# Substitutions in a nanobody against UPF0251 protein Ana3638_07115

The target is the bacterial UPF0251 protein Ana3638_07115, with the sequence MPRSAKCRKVCAEFDHKVFTPEDNRLGYIVLSVDELEALRLCDLEDLEQEDAAKKMGISRGTFQRILYSGRHKTVEALCDGKGILVQGGNYEITERDCHCDFGCKRCKKQP

The starting nanobody, numbered sequentially along the chain shown, is QVQLQESGGGLEQAGDSLRLSCAASGLTVPVLAAGWFRQAPGKEREFVAYIIPSVGIPYYTNSVKGRFTISRDNAKNTVYLQMNSLKPEDTAVYYCARAVGDTIGDSESLFDYWGQGTQVTVSS

Nothing here was tested at the bench: the structures, and every effect on binding, are a model's predictions.

## V55R with I57T

This design makes two substitutions in CDR2 of the starting nanobody, V55R and I57T. Predicted binding is weaker, and the starting design remains the current lead. Neither version is placed on the target with any certainty, so no contacts can be compared. Val55 and Ile57 are both nonpolar; Arg55 brings a positive charge and Thr57 a hydroxyl. The pair alone cannot show which change does the harm.

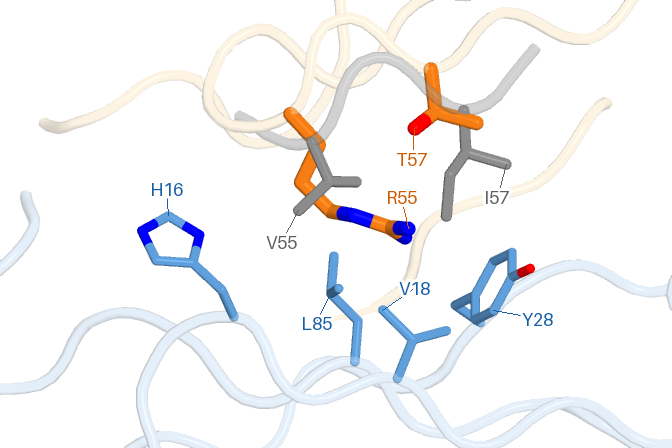
Close-up of V55R and I57T, with the old side chains in gray, the new ones in orange and the target's His16, Val18, Tyr28 and Leu85 in blue. These views use one predicted model apiece and draw its polar contacts as dashes; a bond that most other predictions lack is treated as absent in the text.

## I57T

Here I57T is made alone in the starting design. The modelled interface deteriorates again, so Ile57 stays in the lead. Threonine is smaller and more polar than isoleucine, and losing nonpolar bulk may be the cause, though without a trustworthy pose this remains a guess. The result does show that I57T is unfavorable by itself in the model, while the share of V55R in the previous design stays open.

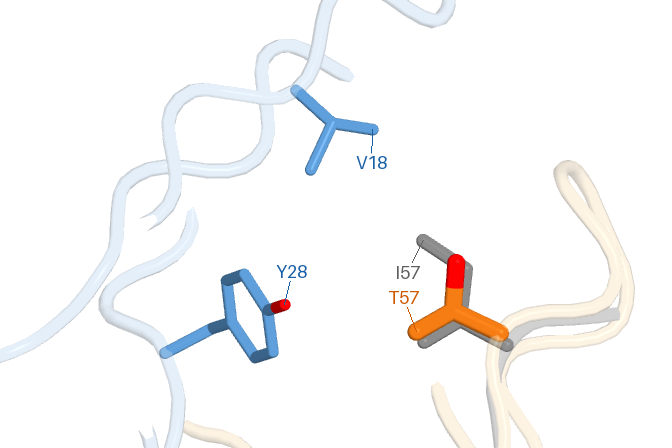
Close-up of I57T, with the target's Val18 and Tyr28.

## T103Y with I104Y

Two neighbors in CDR3 of the starting design both become tyrosine: T103Y and I104Y. Predicted affinity falls, and the lead is unchanged. Thr103 is small and polar, Ile104 nonpolar; each gives way to a larger aromatic residue with a hydroxyl. The model still settles on no reliable placement, so the contacts offer no explanation, and the two substitutions cannot be told apart here.

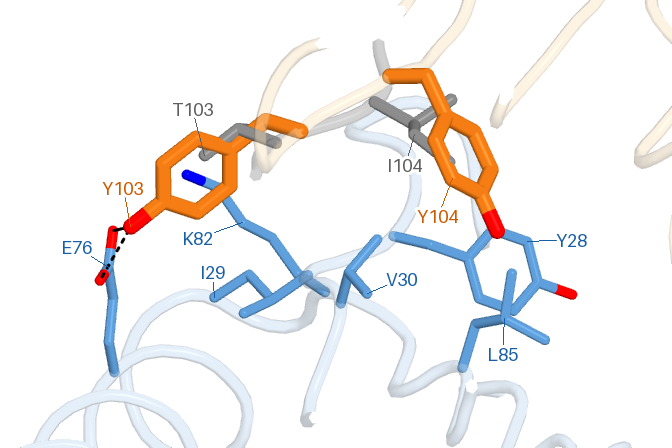
Close-up of T103Y and I104Y, with the target's Tyr28, Ile29, Val30, Glu76, Lys82 and Leu85.

## D112N

At the far end of CDR3, D112N replaces a negatively charged side chain in the starting design with a neutral one of similar size. The predicted effect is negligible, and Asp112 is kept. No dependable contact is modelled for either residue. The charge at this position therefore appears to matter little to the prediction, but the structure cannot say why.

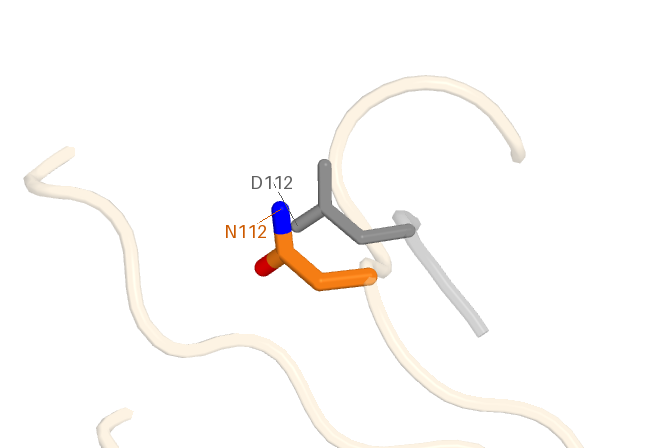
Close-up of D112N, with no target residue near enough to be drawn.

## T103Y

T103Y now stands alone in the starting design, with Ile104 left in place. Predicted affinity rises, and Tyr103 is carried forward in the new lead. Where Thr103 had no confident contacts, Tyr103 packs against the target's Ile29, on a strand, and Glu76, on a helix, and also hydrogen-bonds to Glu76. A larger side chain with both an aromatic ring and a hydroxyl probably suits this mixed surface better than threonine does. Since T103Y with I104Y was worse than the same starting design, the comparison also counts against tyrosine at position 104.

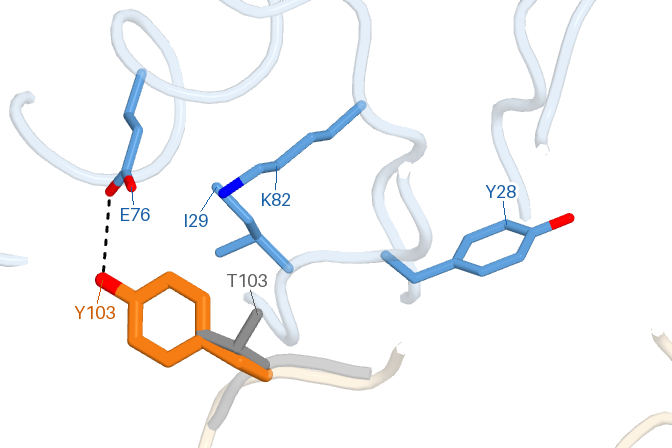
Close-up of T103Y, with the target's Tyr28, Ile29, Glu76 and Lys82.

## S54L with D102W

Two polar residues of the current lead become nonpolar or aromatic: S54L in CDR2 and D102W in CDR3. The predicted effect is negative, and neither is kept. In the lead, Ser54 hydrogen-bonds to the target's Gln87. Asp102 packs on Lys73, forms a salt bridge with it, and shares a backbone-to-backbone hydrogen bond with Val30. With both replaced, no reliable placement remains. Neither leucine nor tryptophan can supply the lost negative charge, which may contribute, but the two effects are not separated.

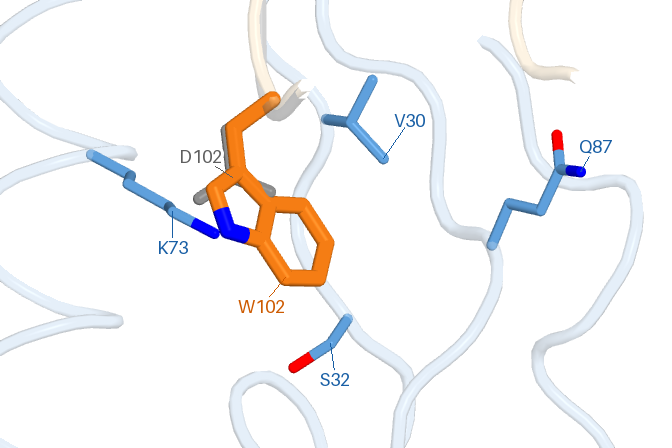
Close-up of D102W, with the target's Val30, Ser32, Lys73 and Gln87.

## I52M

In CDR2 of the current lead, I52M exchanges one nonpolar side chain for a longer, more flexible one. Predicted binding is stronger, and Met52 joins the lead. Ile52 packs on the target's Tyr28, and Met52 does the same. The visible difference lies nearby, where the binder's Val55 now packs on Leu85. That added nonpolar contact may help, although it is a modest clue to the improvement.

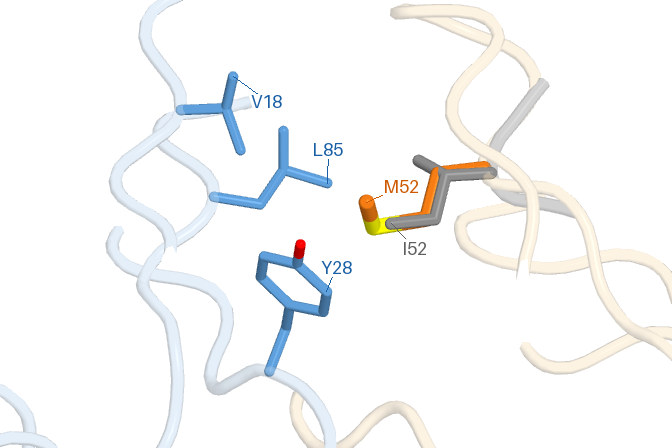
Close-up of I52M, with the target's Val18, Tyr28 and Leu85.

## L32I with D106P

This design pairs L32I in CDR1 with D106P in CDR3. The modelled interface improves, and both substitutions enter the lead together. Leu32 packs on the target's Val30 and Gln87, whereas Ile32 keeps only the contact with Val30. Asp106 has no steady contact with the target, and Pro106 merely grazes Arg25. The contacts thus do not account for the gain, and nothing here shows which substitution brings it.

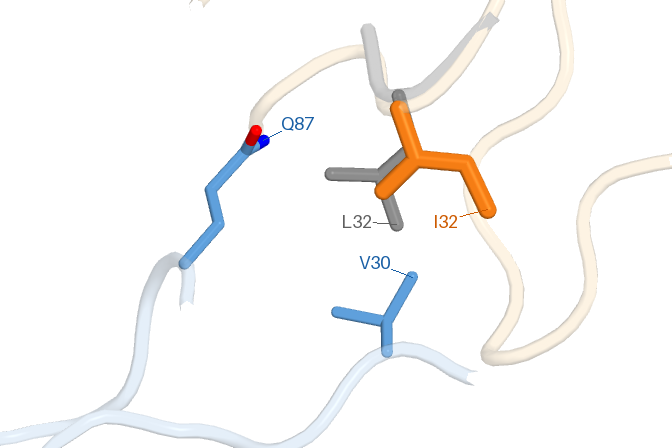
Close-up of L32I, with the target's Val30 and Gln87.

## Y59R with D102G

Y59R in CDR2 and D102G in CDR3 are now introduced together into the lead. Predicted affinity falls sharply, and both original residues stay. Tyr59 packs on the target's loop residues Asn24 and Arg25; Arg59 still packs on Arg25 and its side chain hydrogen-bonds to that residue's backbone, but contact with Asn24 goes. Gly102 keeps the backbone-to-backbone hydrogen bond with Val30 yet loses both the packing and the salt bridge with Lys73. Loss of that charge pairing is a plausible contributor, though Y59R may share the blame.

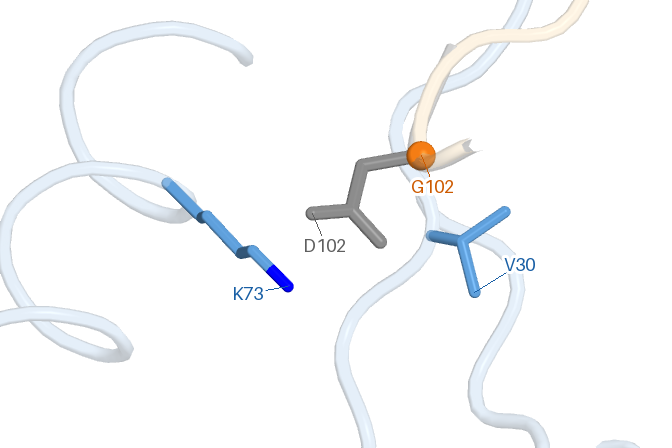
Close-up of D102G, with the target's Val30 and Lys73.

## S54T

S54T adds a methyl group to a small hydroxyl side chain in CDR2 of the lead. Predicted affinity is essentially unchanged, and Ser54 is retained. Ser54 packs on the target's His16 and hydrogen-bonds to Gln87. Thr54 keeps that hydrogen bond but packs on Gln87 instead of His16, while the binder's Val55 gains a contact with Val18. The shared hydroxyl and preserved hydrogen bond probably explain why so little changes.

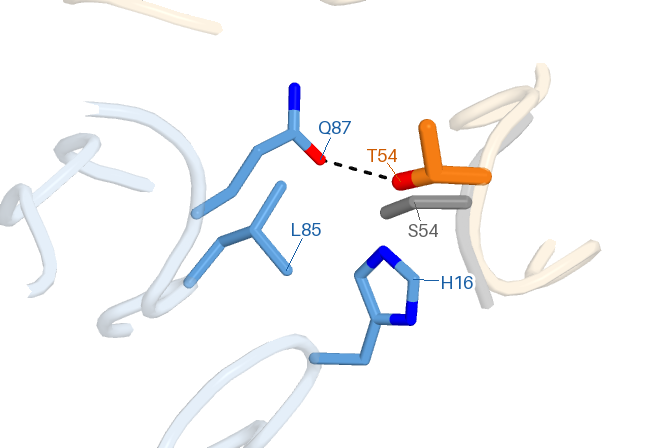
Close-up of S54T, with the target's His16, Leu85 and Gln87.

## I104P

In the middle of CDR3, I104P puts proline in place of the lead's isoleucine. The modelled interface deteriorates severely, and Ile104 remains. Ile104 packs on the target's Tyr28 and Val30 and shares a backbone-to-backbone hydrogen bond with Tyr28. With Pro104, no dependable placement survives. Proline lacks the backbone N–H of other residues and restricts the chain, so it may be poorly suited to a position where the backbone itself takes part in binding.

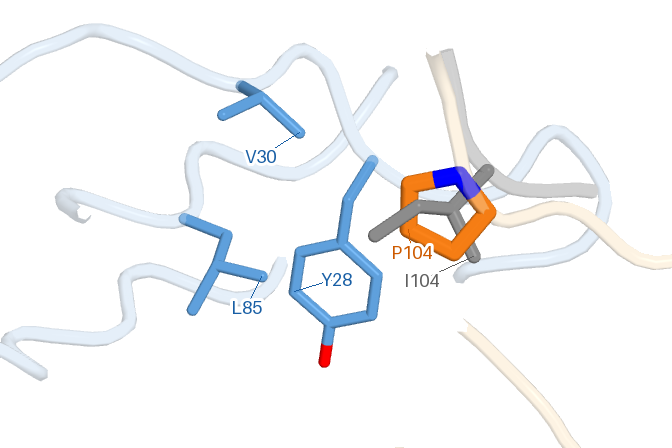
Close-up of I104P, with the target's Tyr28, Val30 and Leu85.

## I57K with Y59F

Two CDR2 positions of the lead change at once, through I57K and Y59F. Predicted binding is far weaker, and the lead keeps Ile57 and Tyr59. Ile57 packs on the target's Val18, but Lys57 packs on Tyr28. Phe59, which lacks tyrosine's hydroxyl, also turns to Tyr28 and gives up Asn24 and Arg25. The binder's Val55 meanwhile trades Leu85 for Val18. A charged lysine is probably a poor replacement for isoleucine beside Val18, but the contribution of Y59F cannot be isolated.

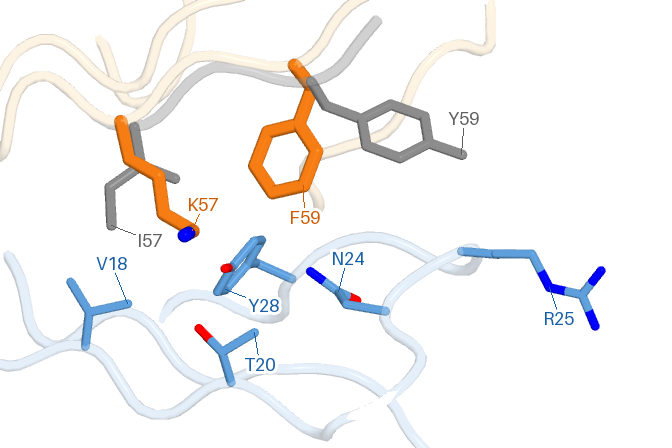
Close-up of I57K and Y59F, with the target's Val18, Thr20, Asn24, Arg25 and Tyr28.

## V55L with D102Q

V55L in CDR2 is combined with D102Q in CDR3 of the lead. The predicted effect is strongly negative, and neither substitution is carried forward. Val55 packs on the target's His16 and Leu85; the bulkier Leu55 keeps His16 but exchanges Leu85 for Val18. Gln102 retains the backbone-to-backbone hydrogen bond with Val30 and hydrogen-bonds to Lys73, yet, being neutral, it cannot form the salt bridge. That loss may matter, with V55L as a possible second cause.

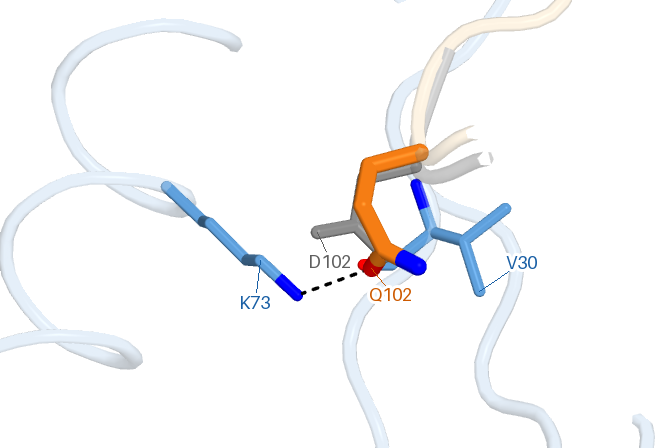
Close-up of D102Q, with the target's Val30 and Lys73.

## Y103H with P106D

Both substitutions fall in CDR3 of the lead: Y103H, and P106D, which restores the starting residue at 106. Predicted binding holds about level, and Tyr103 and Pro106 are kept. His103 still packs on the target's Ile29 and hydrogen-bonds to Glu76, though it no longer packs on Glu76. Asp106, like Pro106, only brushes Arg25. The largely preserved contacts at 103 fit the flat result, but opposing effects from the two changes cannot be excluded.

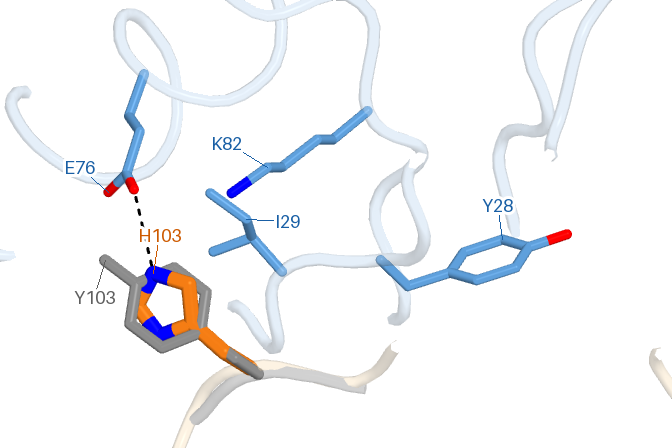
Close-up of Y103H, with the target's Tyr28, Ile29, Glu76 and Lys82.

## I32V with Y103R

I32V in CDR1 accompanies Y103R in CDR3, both made in the lead. Predicted affinity increases, and the two substitutions are carried forward together. Val32 packs on the target's Val30 just as Ile32 does. Arg103 still packs on Ile29 and replaces tyrosine's hydrogen bond to Glu76 with a salt bridge, at the price of sitting near the like-charged Lys82. The new charge pairing with Glu76 is a likely source of the gain, although the part played by I32V is untested.

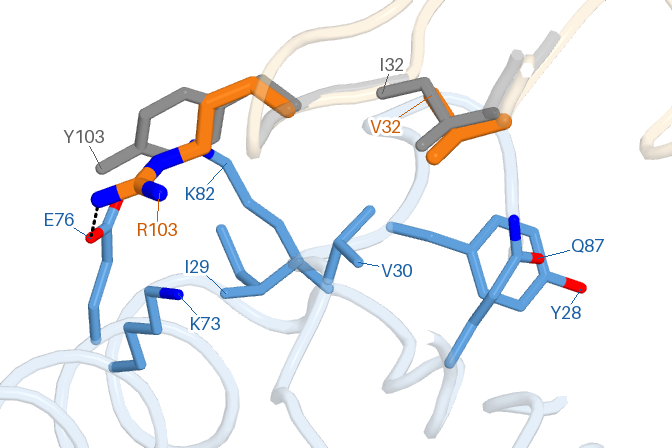
Close-up of I32V and Y103R, with the target's Tyr28, Ile29, Val30, Lys73, Glu76, Lys82 and Gln87.

## V32L with R103T

V32L and R103T return two positions of the lead to their starting residues. Predicted affinity decreases greatly, and Val32 and Arg103 stay. Leu32 keeps its packing on the target's Val30 and adds Gln87, but Thr103 only skims Tyr28, Ile29 and Lys82. Elsewhere, the binder's Val31 loses its backbone hydrogen bond to Gln87 and Met52 its packing on Leu85. Short, uncharged threonine cannot replace the salt bridge with Glu76, which probably contributes; the pair does not reveal how much V32L adds.

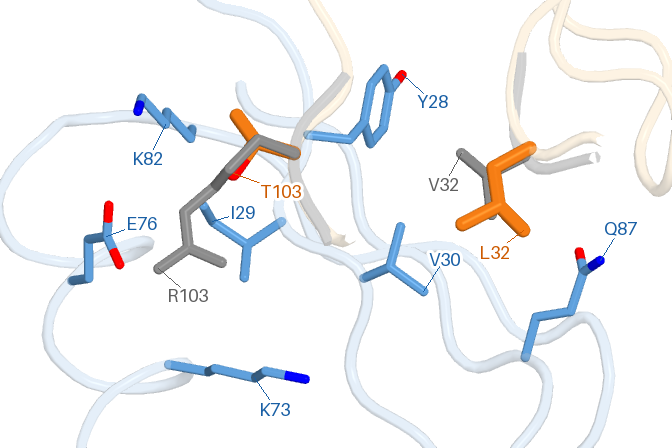
Close-up of V32L and R103T, with the target's Tyr28, Ile29, Val30, Lys73, Glu76, Lys82 and Gln87.

## The overall best design

The best design is the one that gained I32V and Y103R. It differs from the starting nanobody by L32V, I52M, T103R and D106P. Its predicted binding is far stronger than that of the start, and its modelled interface is confident. Its sequence is QVQLQESGGGLEQAGDSLRLSCAASGLTVPVVAAGWFRQAPGKEREFVAYIMPSVGIPYYTNSVKGRFTISRDNAKNTVYLQMNSLKPEDTAVYYCARAVGDRIGPSESLFDYWGQGTQVTVSS

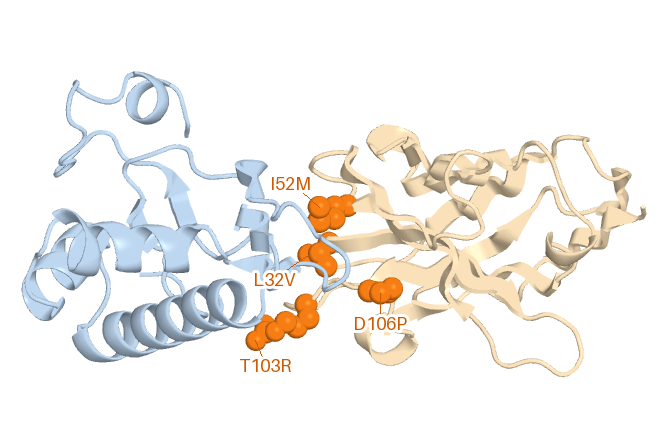
The whole final complex, with the target in pale blue, the binder in pale orange and the side chains that differ from the start as orange spheres.

## What this target wants from a binder

The predictions favor a binder that joins a nonpolar center to charged contacts at its edge. The target's strands offer Val18, Tyr28, Ile29, Val30 and Leu85, and binder positions 32, 52, 55, 57 and 104 meet them with nonpolar side chains. Isoleucine at 57 is better supported than threonine, and methionine at 52 better than isoleucine. At 104, isoleucine is favored, with proline strongly disfavored and tyrosine also unpromising. Valine is the residue to keep at 55, but its replacements were only tried alongside other changes. The preference for valine or isoleucine over leucine at 32 carries the same doubt.

On the target's helix, Lys73 and Glu76 call for opposite charges. Aspartate at 102 pairs with Lys73, and every design that replaces it is predicted to be worse, though always with a second substitution present. At 103, a side chain that reaches Glu76 is favored: tyrosine improves on threonine by itself, and arginine does well in combination, despite the nearby Lys82.

A small hydroxyl residue at 54 suits Gln87, with serine and threonine nearly equivalent. Tyrosine at 59 covers Asn24 and Arg25 and is best left alone, since both designs that alter it fare much worse, again in company. Positions 106 and 112 offer little clear leverage. Above all, the predictions advise against placing charge or extra polarity at 57, neutralizing position 102, or disturbing the backbone at 104.